Researcher: The target is an archaeal nucleotide pyrophosphohydrolase: MELQHAQRLMKELYFHRDAERGVEKTFMWIAEEVGELGRAIRKGDNAGMKEEMADVLAWLLSLGNVLDINVEEAFTSKYNKVCPRCQKIPCECPFP

The starting antibody Fv is: VH: EVQLQQSGPELVKPGASVKMSCKASGYTFTYLRMHWVKQKPGQGLEWIGYINMYNGNIKYNEKFKGKATLTSDKSSSTAYMELSSLASEDSAVYYCARIGTIGQPAYWGQGTLVTVSA VL: NIMMTQSPSSLAVSAGEKVTMSCKSSQSFNPLIDLSPYLAWYQQKPGQSPKLLIYWASKRDSGVPDRFTGSGSGTDFTLTISSVQAEDLAVYYCHQDYDTSTFGGGTKLEIK

Folding the sequences together gives this model.
């Protein structure tokens, strides 16, 4: 499934809720799911990591629908075969 | 209740530009997409484009790129459309329409009549 | 762009009769894609702004009388008025919002 198709699925499933909820509250759900992913990582819960990672992506795509941002297009505009900062593949930026 | 109040009718000369407004009022709302739609006298509805009132993101019908320019003022809940290089085929009623929970136009303005007269 | 074709372009019926009108996507559109989640019907009475009737192909908007029924899936959709009333005099438009936004050409309903 392409990212754009997954975003359409989120629109079909949840846009009526996400549009009502609005931008800030939809973002708060992303933050909650990131926290849940963090908990799964701390516990070494591999099944939980998979589920929460899917939820983080799902909520991000939902936020994209509310903002009228095509997430696949946004991603490819910035990340196009090379690191956007150093323009190399693999990235040669200093390790933080 | 969401209400959309559009600016008054415009009588303009060929070659000129016109800028019309669509002010949303009502309660705080989260339905961000504002559509613009053209209707020539006695003819059907034609989609021009939309603007997202939160971030100003725009999508145009390709037919109207270069003809229509959509802008917004979030602080006043007002969307604007400017039509350039007016010709007789631009004479129409222009509607703004805001989405609801279904993601398609649900709340319509009263329309702005534009008459292009030599 | 997806083009939506409505038929008939106009029709006239007596009050109380059943009316059916059609909305189909363009021939070149991928028939495997179901437009129903993106398909709406609008009513425009003379001198008025359009009004939402049906969304998601078959769901009535709040306050829309039961005599209005939307149906269909895929690329072929139908609006039915089971017993036409005098106030149903209008042009009816289908609308899709799959990738762009497109209105059909409209079906004008007249009451004899």
């Amino acid at each position: 499934m392409e990212l754009q198709h997954a975003q359409r699925l989120m629109k079909e499933l949840y846009f009526h809720r996400d549009a009502e909820r609005g931008v800030e509250k939809t973002f708060m759900w992303i933050a909650e799911e990131v926290g849940e992913l963090g908990r799964a990582i701390r516990k070494g819960d591999n099944a939980g990591m998979k589920e929460e990672m899917a939820d983080v992506l799902a909520w991000l795509l939902s936020l994209g629908n509310v903002l009228d941002i095509n997430v696949e297009e946004a991603f490819t505009s910035k990340y196009n075969k090379v690191c956007p900062r150093c323009q190399k593949i693999p990235c040669e930026c200093p390790f933080p | 209740e969401v209400q959309l109040q559009q600016s008054g009718p415009e009588l303009v000369k060929p070659g000129a530009s016109v800028k019309m407004s669509c002010k949303a009022s009502g309660y705080t709302f989260t339905y961000l997409r504002m559509h613009w739609v053209k209707q020539k006298p006695g003819q059907g509805l034609e989609w021009i484009g939309y603007i997202n009132m939160y971030n100003g993101n725009i999508k145009y019908n390709e037919k109207f790129k270069g003809k229509a320019t959509l802008t917004s003022d979030k602080s006043s809940s007002t969307a604007y459309m400017e039509l350039s290089s007016l010709a007789s085929e631009d004479s129409a009623v222009y509607y703004c329409a805001r989405i609801g929970t279904i993601g398609q136009p649900a709340y319509w303005g009263q329309g702005t009549l534009v008459t292009v007269s030599a | 762009n997806i083009m939506m074709t409505q038929s008939p372009s106009s029709l006239a019926v007596s009050a109380g009769e059943k009316v059916t009108m059609s909305c189909k996507s363009s021939q070149s559109f991928n028939p495997l894609i179901d437009l129903s989640p993106y398909l709406a019907w609008y009513q425009q009475k003379p001198g008025q702004s359009p009004k939402l009737l049906i969304y998601w192909a078959s769901k009535r908007d709040s306050g829309v009388p039961d005599r209005f029924t939307g149906s269909g899936s895929g690329t072929d959709f139908t609006l039915t008025i089971s017993s036409v009333q005098a106030e149903d005099l209008a042009v009816y438009y289908c609308h899709q919002d799959y990738d762009t936004s497109t209105f059909g050409g409209g079906t004008k309903l007249e009451i004899k």

Modeller: Every structure and binding change here comes from a computational model assessing predicted interfaces, not from measurement.

Researcher: Numbering each chain sequentially, with target residues unprefixed, the first trial is H:Y50E/H:N52H. H:Tyr50 rests against Asp68, while H:Asn52 hydrogen-bonds to Asp68 and the Val66 and Leu67 backbone. How does the variant fare?

Modeller: Far worse in the prediction, with no reliable placement. Glutamate probably repels Asp68, and histidine may not reproduce asparagine's bonds.

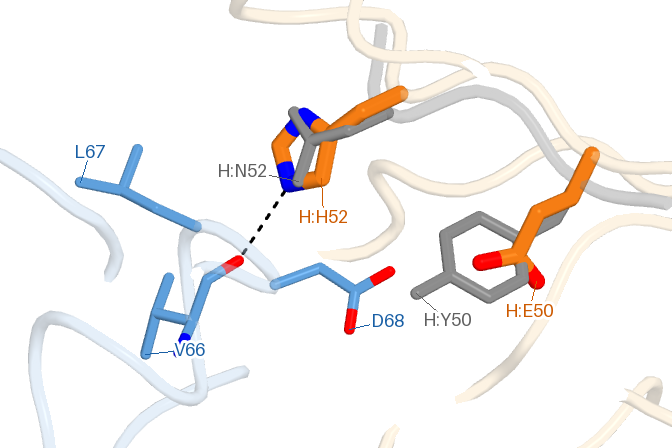
H:Y50E/H:N52H near Val66, Leu67 and Asp68, with old side chains gray, new ones orange and target residues blue. These views use one predicted model apiece and draw its polar contacts as dashes; the text goes by what most predictions agree on, which may be fewer bonds.

Researcher: Does H:T30N/L:Y98L help or hurt? H:Thr30 bonds to the Ala19 and Glu20 backbone, and L:Tyr98 contacts Arg8.

Modeller: It is predicted to help, and becomes the working design. H:Asn30 makes no stable contact and L:Leu98 only grazes Arg8 and Lys11, but H:Phe29 and H:Tyr31 gain contacts along Ala19 to Gly22. That loop may settle better, though the contacts don't clearly explain the gain.

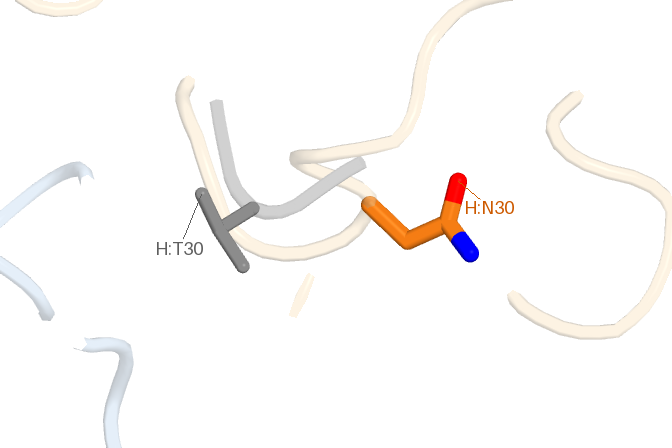
H:T30N, with the old binder overlaid on the new pose and no target residue close enough to draw.

Researcher: H:Leu32 packs against Ala19, while H:Gln104 has no regular partner. Is H:L32N/H:Q104S likely to make the binder stickier?

Modeller: No, it is predicted to be less sticky. The binder shifts, H:Asn32 merely brushes Val23, and H:Ser104 stays unengaged. Losing leucine's nonpolar packing is a plausible cause.

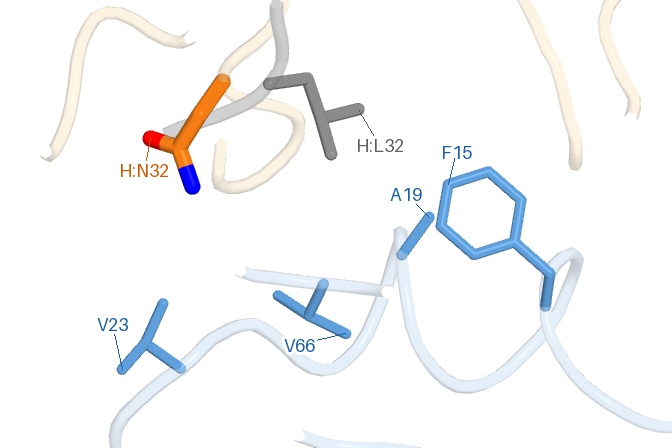
H:L32N with target Phe15, Ala19, Val23 and Val66.

Researcher: Does H:Y31V/H:R33N bind more tightly? H:Tyr31 bonds to the Ala19 and Glu20 backbone and lies against Val23 and Val66. H:Arg33 forms a salt bridge with Asp68.

Modeller: No, predicted binding is far weaker, and no convincing complex emerges. Valine lacks tyrosine's reach and hydroxyl, and asparagine lacks arginine's charge, so either could be responsible.

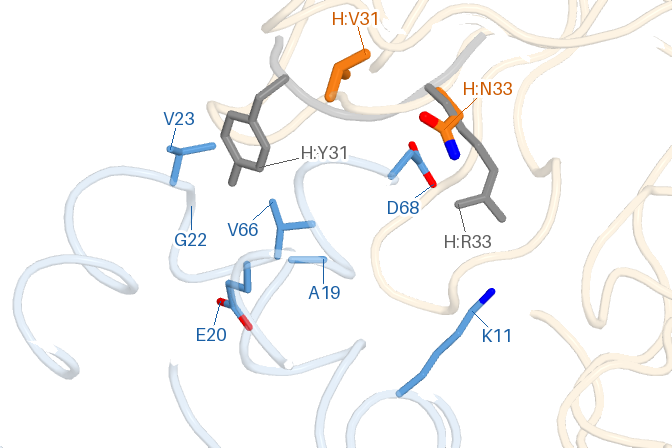
H:Y31V/H:R33N overlaid on the earlier pose, near target Ala19, Glu20, Val23 and Asp68.

Researcher: H:Tyr54 lies on Val23 and Leu67 and bonds to Glu24, while H:Asn55 bonds to Leu67's backbone. How does H:Y54P/H:N55Q compare with the working design?

Modeller: It is modelled as worse. H:Pro54 loses touch with the target, and H:Gln55 meets Leu67 without the bond. Tyrosine probably suits this patch because its ring covers nonpolar side chains while its hydroxyl reaches an acid.

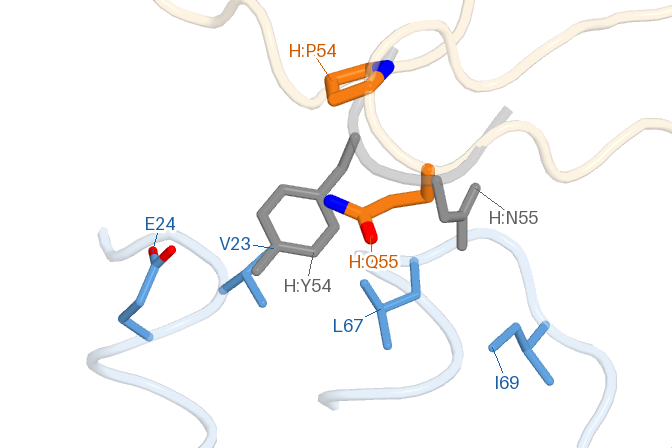
H:Y54P/H:N55Q with target Val23, Glu24, Leu67 and Ile69.

Researcher: H:R33H/H:Y54T replaces that tyrosine and the arginine that pairs with Asp68 close to Lys11. Does it hurt or help?

Modeller: It hurts predicted binding badly, leaving the placement uncertain. Any relief of repulsion from Lys11 seems outweighed by giving up the salt bridge, the tyrosine ring, or both.

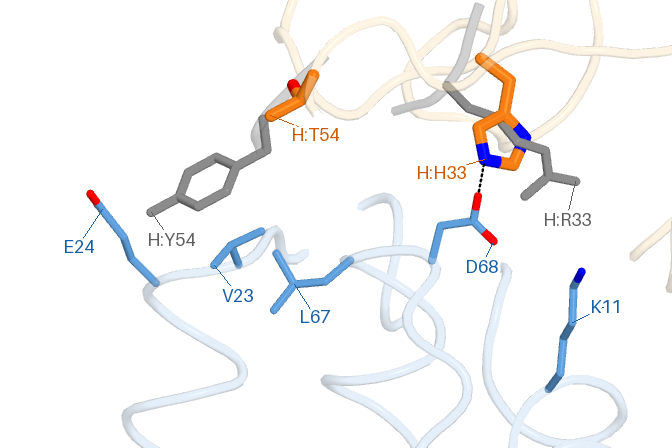
H:R33H/H:Y54T with target Lys11, Val23, Glu24, Leu67 and Asp68.

Researcher: Is H:Y31N/H:N52Q likely to be stickier? H:Tyr31 contacts the stretch from Ala19 to Val23, and H:Asn52 bonds to Val66, Leu67 and Asp68.

Modeller: No, weaker binding is expected. H:Asn31 has no lasting contact, and H:Gln52 keeps only the Val66 bond of those three. Its extra methylene may misalign the amide, though losing tyrosine could matter as much.

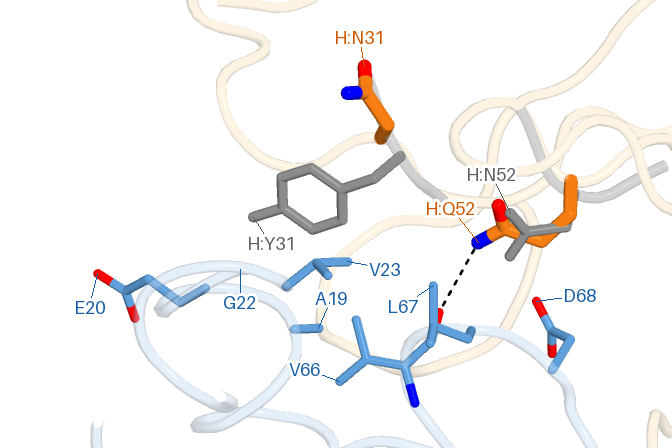
H:Y31N/H:N52Q with target Ala19, Glu20, Val66, Leu67 and Asp68.

Researcher: H:N52W/L:P37K changes the same asparagine and a proline resting on Glu12. Is binding tighter?

Modeller: No, it is computed to be far weaker, with no dependable arrangement. Tryptophan is probably too bulky so near the target backbone. Whether the lysine could pair with Glu12 remains unclear.

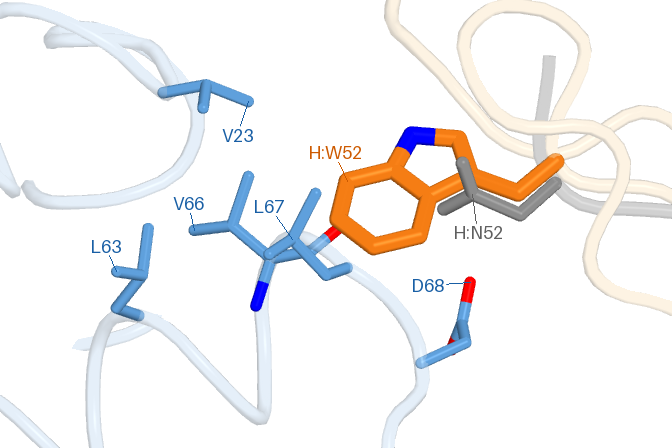
H:N52W overlaid on the earlier pose, near target Val66, Leu67 and Asp68.

Researcher: How does H:R33H/H:N52K fare? Both original residues hold Asp68.

Modeller: Far worse by prediction, and its position is unresolved. Lysine apparently cannot replace the lost arginine charge from this site, and it lacks asparagine's compact amide.

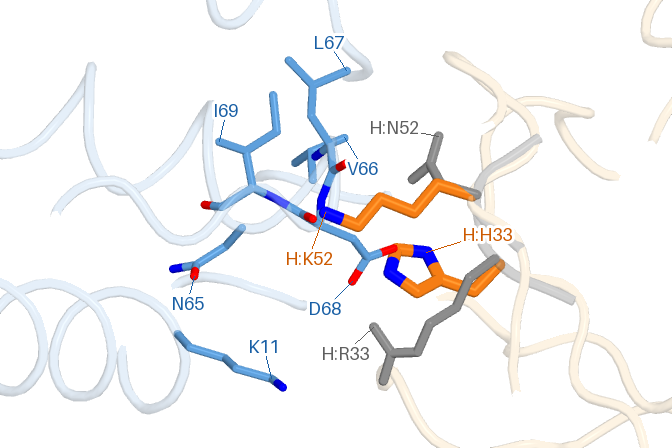
H:R33H/H:N52K overlaid on the earlier pose, near target Lys11, Val66, Leu67 and Asp68.

Researcher: H:Asn55 bonds to Leu67's backbone, and H:Ile99 sits against Phe15. Does H:N55K/H:I99L help or hurt?

Modeller: It greatly hurts modelled binding, and no trustworthy pose results. Lysine may forfeit the short backbone bond, while leucine's different branching may fit Phe15 poorly.

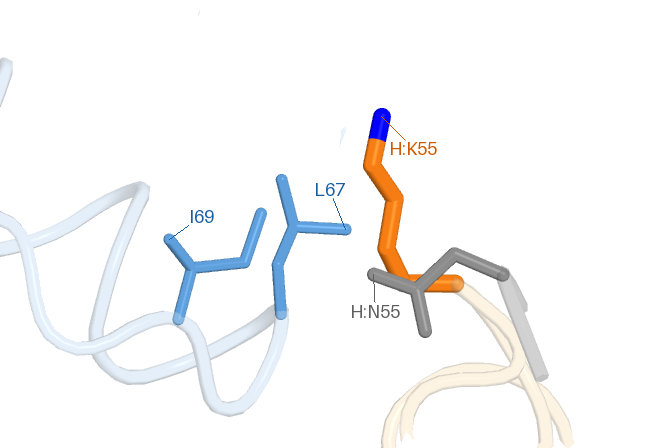
H:N55K overlaid on the earlier pose, near target Leu67 and Ile69.

Researcher: H:N57M/H:I99V changes that isoleucine and an asparagine skimming Leu67, Asp68 and Ile69. Is it likely to be stickier?

Modeller: No, the prediction is less sticky. H:Met57 stays marginal, and H:Val99 loses Phe15. Being one carbon smaller, valine probably falls short of the ring.

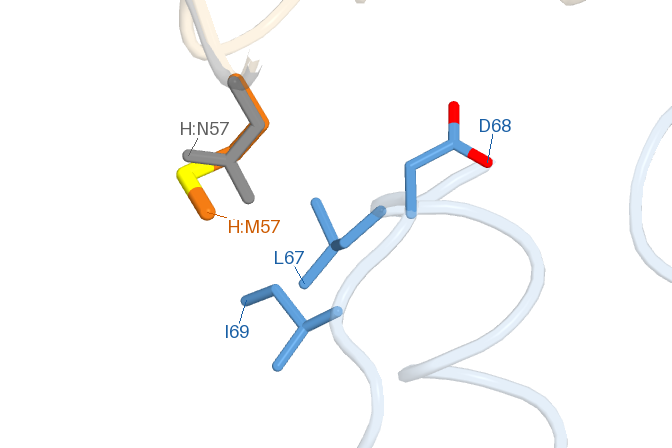
H:N57M with target Leu67, Asp68 and Ile69.

Researcher: Does H:Y54T/H:T101D bind more tightly? H:Tyr54 contacts Val23, Glu24 and Leu67, while H:Thr101 touches His16, Ala19 and Glu20.

Modeller: No, predicted binding is much weaker. H:Thr54 retains only Leu67. H:Asp101 makes a backbone-to-backbone bond with His16 but brings negative charge toward Glu20, which may compound the loss of tyrosine.

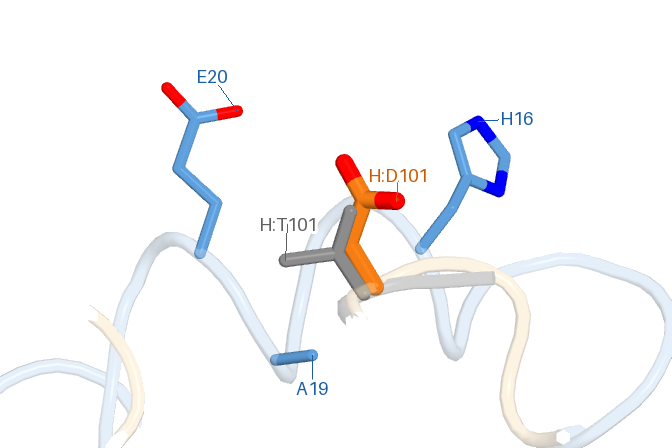
H:T101D with target His16, Ala19 and Glu20.

Researcher: Neither L:Phe29 nor L:Leu32 consistently touches the target. How does L:F29L/L:L32Y fare?

Modeller: It is predicted to fare better, and becomes the working design. L:Leu29 stays unengaged, but L:Tyr32 bonds to Glu2 and packs against Gln4, His5 and Arg8. This added patch probably helps, although the pose also shifts, with H:Tyr31 losing Ala19, and neither mutation appears alone.

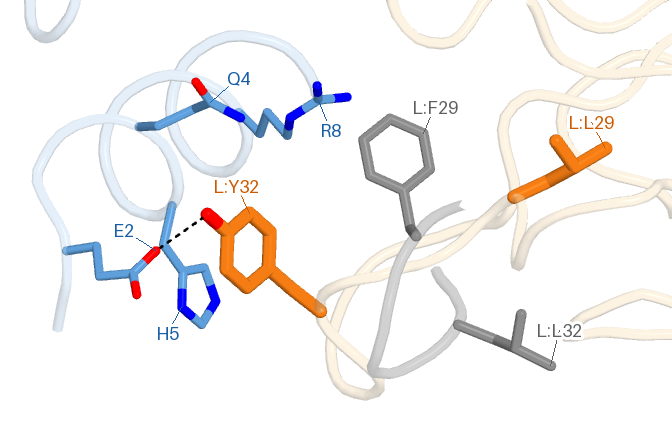
L:F29L/L:L32Y near target Glu2, Gln4, His5 and Arg8, with the old binder overlaid on the new pose.

Researcher: H:N52F/L:Y32R replaces that tyrosine on Glu2 and the asparagine bonding to Val66 and Asp68. Does it hurt or help?

Modeller: It hurts computed binding severely. H:Phe52 touches Leu67 and Asp68 without hydrogen bonds. L:Arg32 forms a salt bridge with Glu2 and keeps His5, but loses Gln4 and Arg8. The charge pair apparently cannot repay those losses.

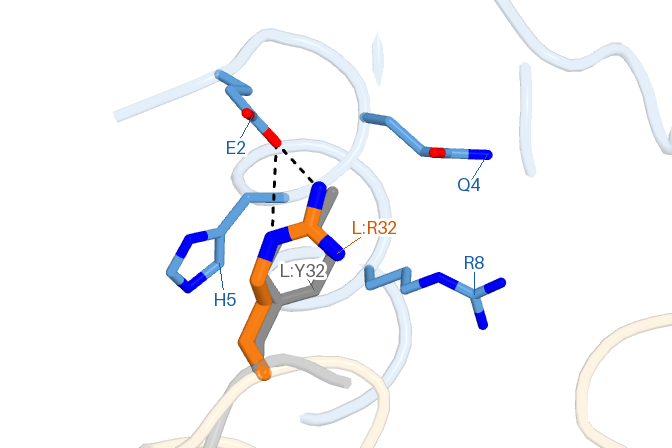
L:Y32R with target Glu2, Gln4, His5 and Arg8.

Researcher: Is H:I99T/L:T100L likely to be stickier? H:Ile99 still meets Phe15, and L:Thr100 has no stable partner.

Modeller: No, it is expected to be less sticky. Neither new residue engages the target, and some packing on Leu67 and Asp68 disappears. Threonine is probably too small and polar for Phe15.

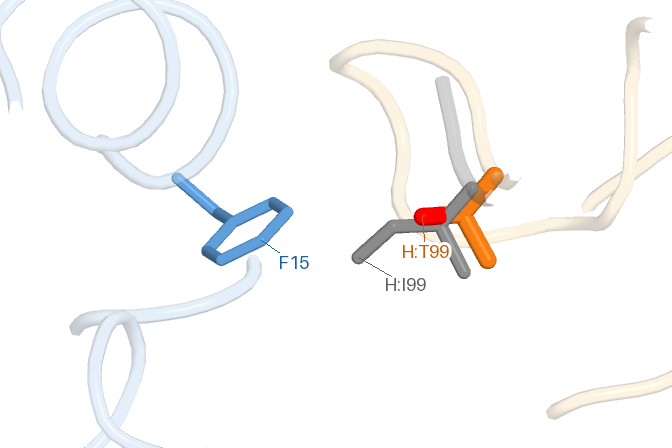
H:I99T with target Phe15.

Researcher: H:Asn30 now bonds to Ala19's backbone, and H:Leu32 packs against that alanine. Does H:N30S/H:L32N bind more tightly?

Modeller: No, modelled binding is weaker, despite a new salt bridge between L:Asp99 and Arg8. H:Ser30 only skims Ala19 and Glu20, and H:Asn32 grazes Val66. Both trials containing H:L32N lose ground, suggesting that nonpolar packing matters here.

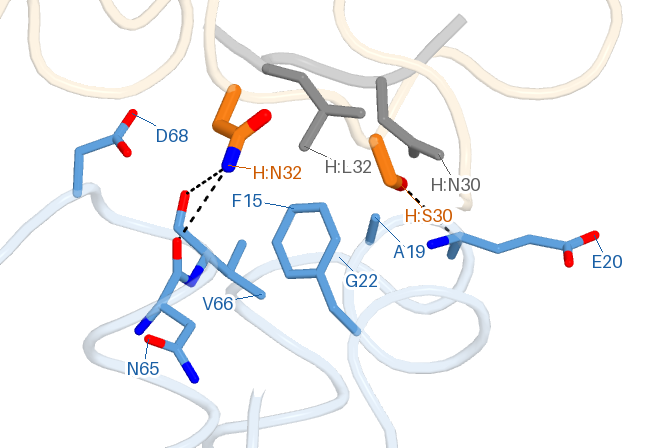
H:N30S/H:L32N with target Phe15, Ala19, Glu20 and Val66.

Researcher: Which design is best overall?

Modeller: The one carrying H:T30N/L:Y98L and L:F29L/L:L32Y. It is predicted to bind far better than the start, with moderate confidence in its interface: VH: EVQLQQSGPELVKPGASVKMSCKASGYTFNYLRMHWVKQKPGQGLEWIGYINMYNGNIKYNEKFKGKATLTSDKSSSTAYMELSSLASEDSAVYYCARIGTIGQPAYWGQGTLVTVSA VL: NIMMTQSPSSLAVSAGEKVTMSCKSSQSLNPYIDLSPYLAWYQQKPGQSPKLLIYWASKRDSGVPDRFTGSGSGTDFTLTISSVQAEDLAVYYCHQDLDTSTFGGGTKLEIK

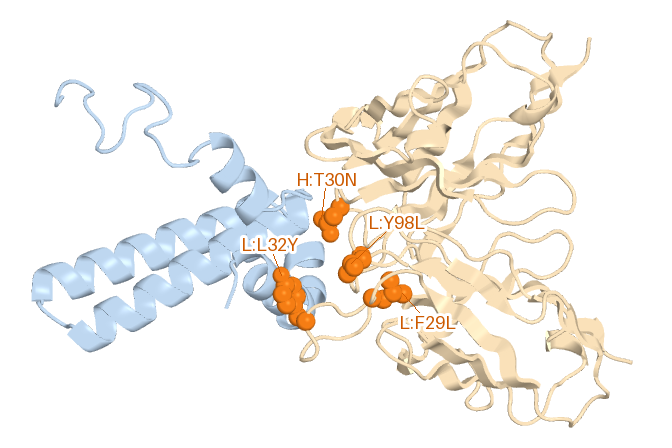
The final complex, with the target pale blue, the binder pale orange and side chains differing from the start as orange spheres.

Researcher: What does this target want from a binder?

Modeller: The mutations come in pairs, so individual preferences are inferred. Around Val66 to Asp68, the predictions favor small amides at H:Asn52 and H:Asn55, positive charge at H:Arg33 and a ring at H:Tyr50. They favor tyrosines that both pack and hydrogen-bond, with H:Tyr54 reaching Glu24 and L:Tyr32 reaching Glu2. They also favor fitted nonpolar side chains, with H:Ile99 on Phe15 and H:Leu32 on Ala19. They disfavor enlarging H:Asn52, removing the H:Arg33 charge, shrinking H:Tyr54 or H:Ile99, making H:Leu32 polar, and placing acids beside Asp68 or Glu20.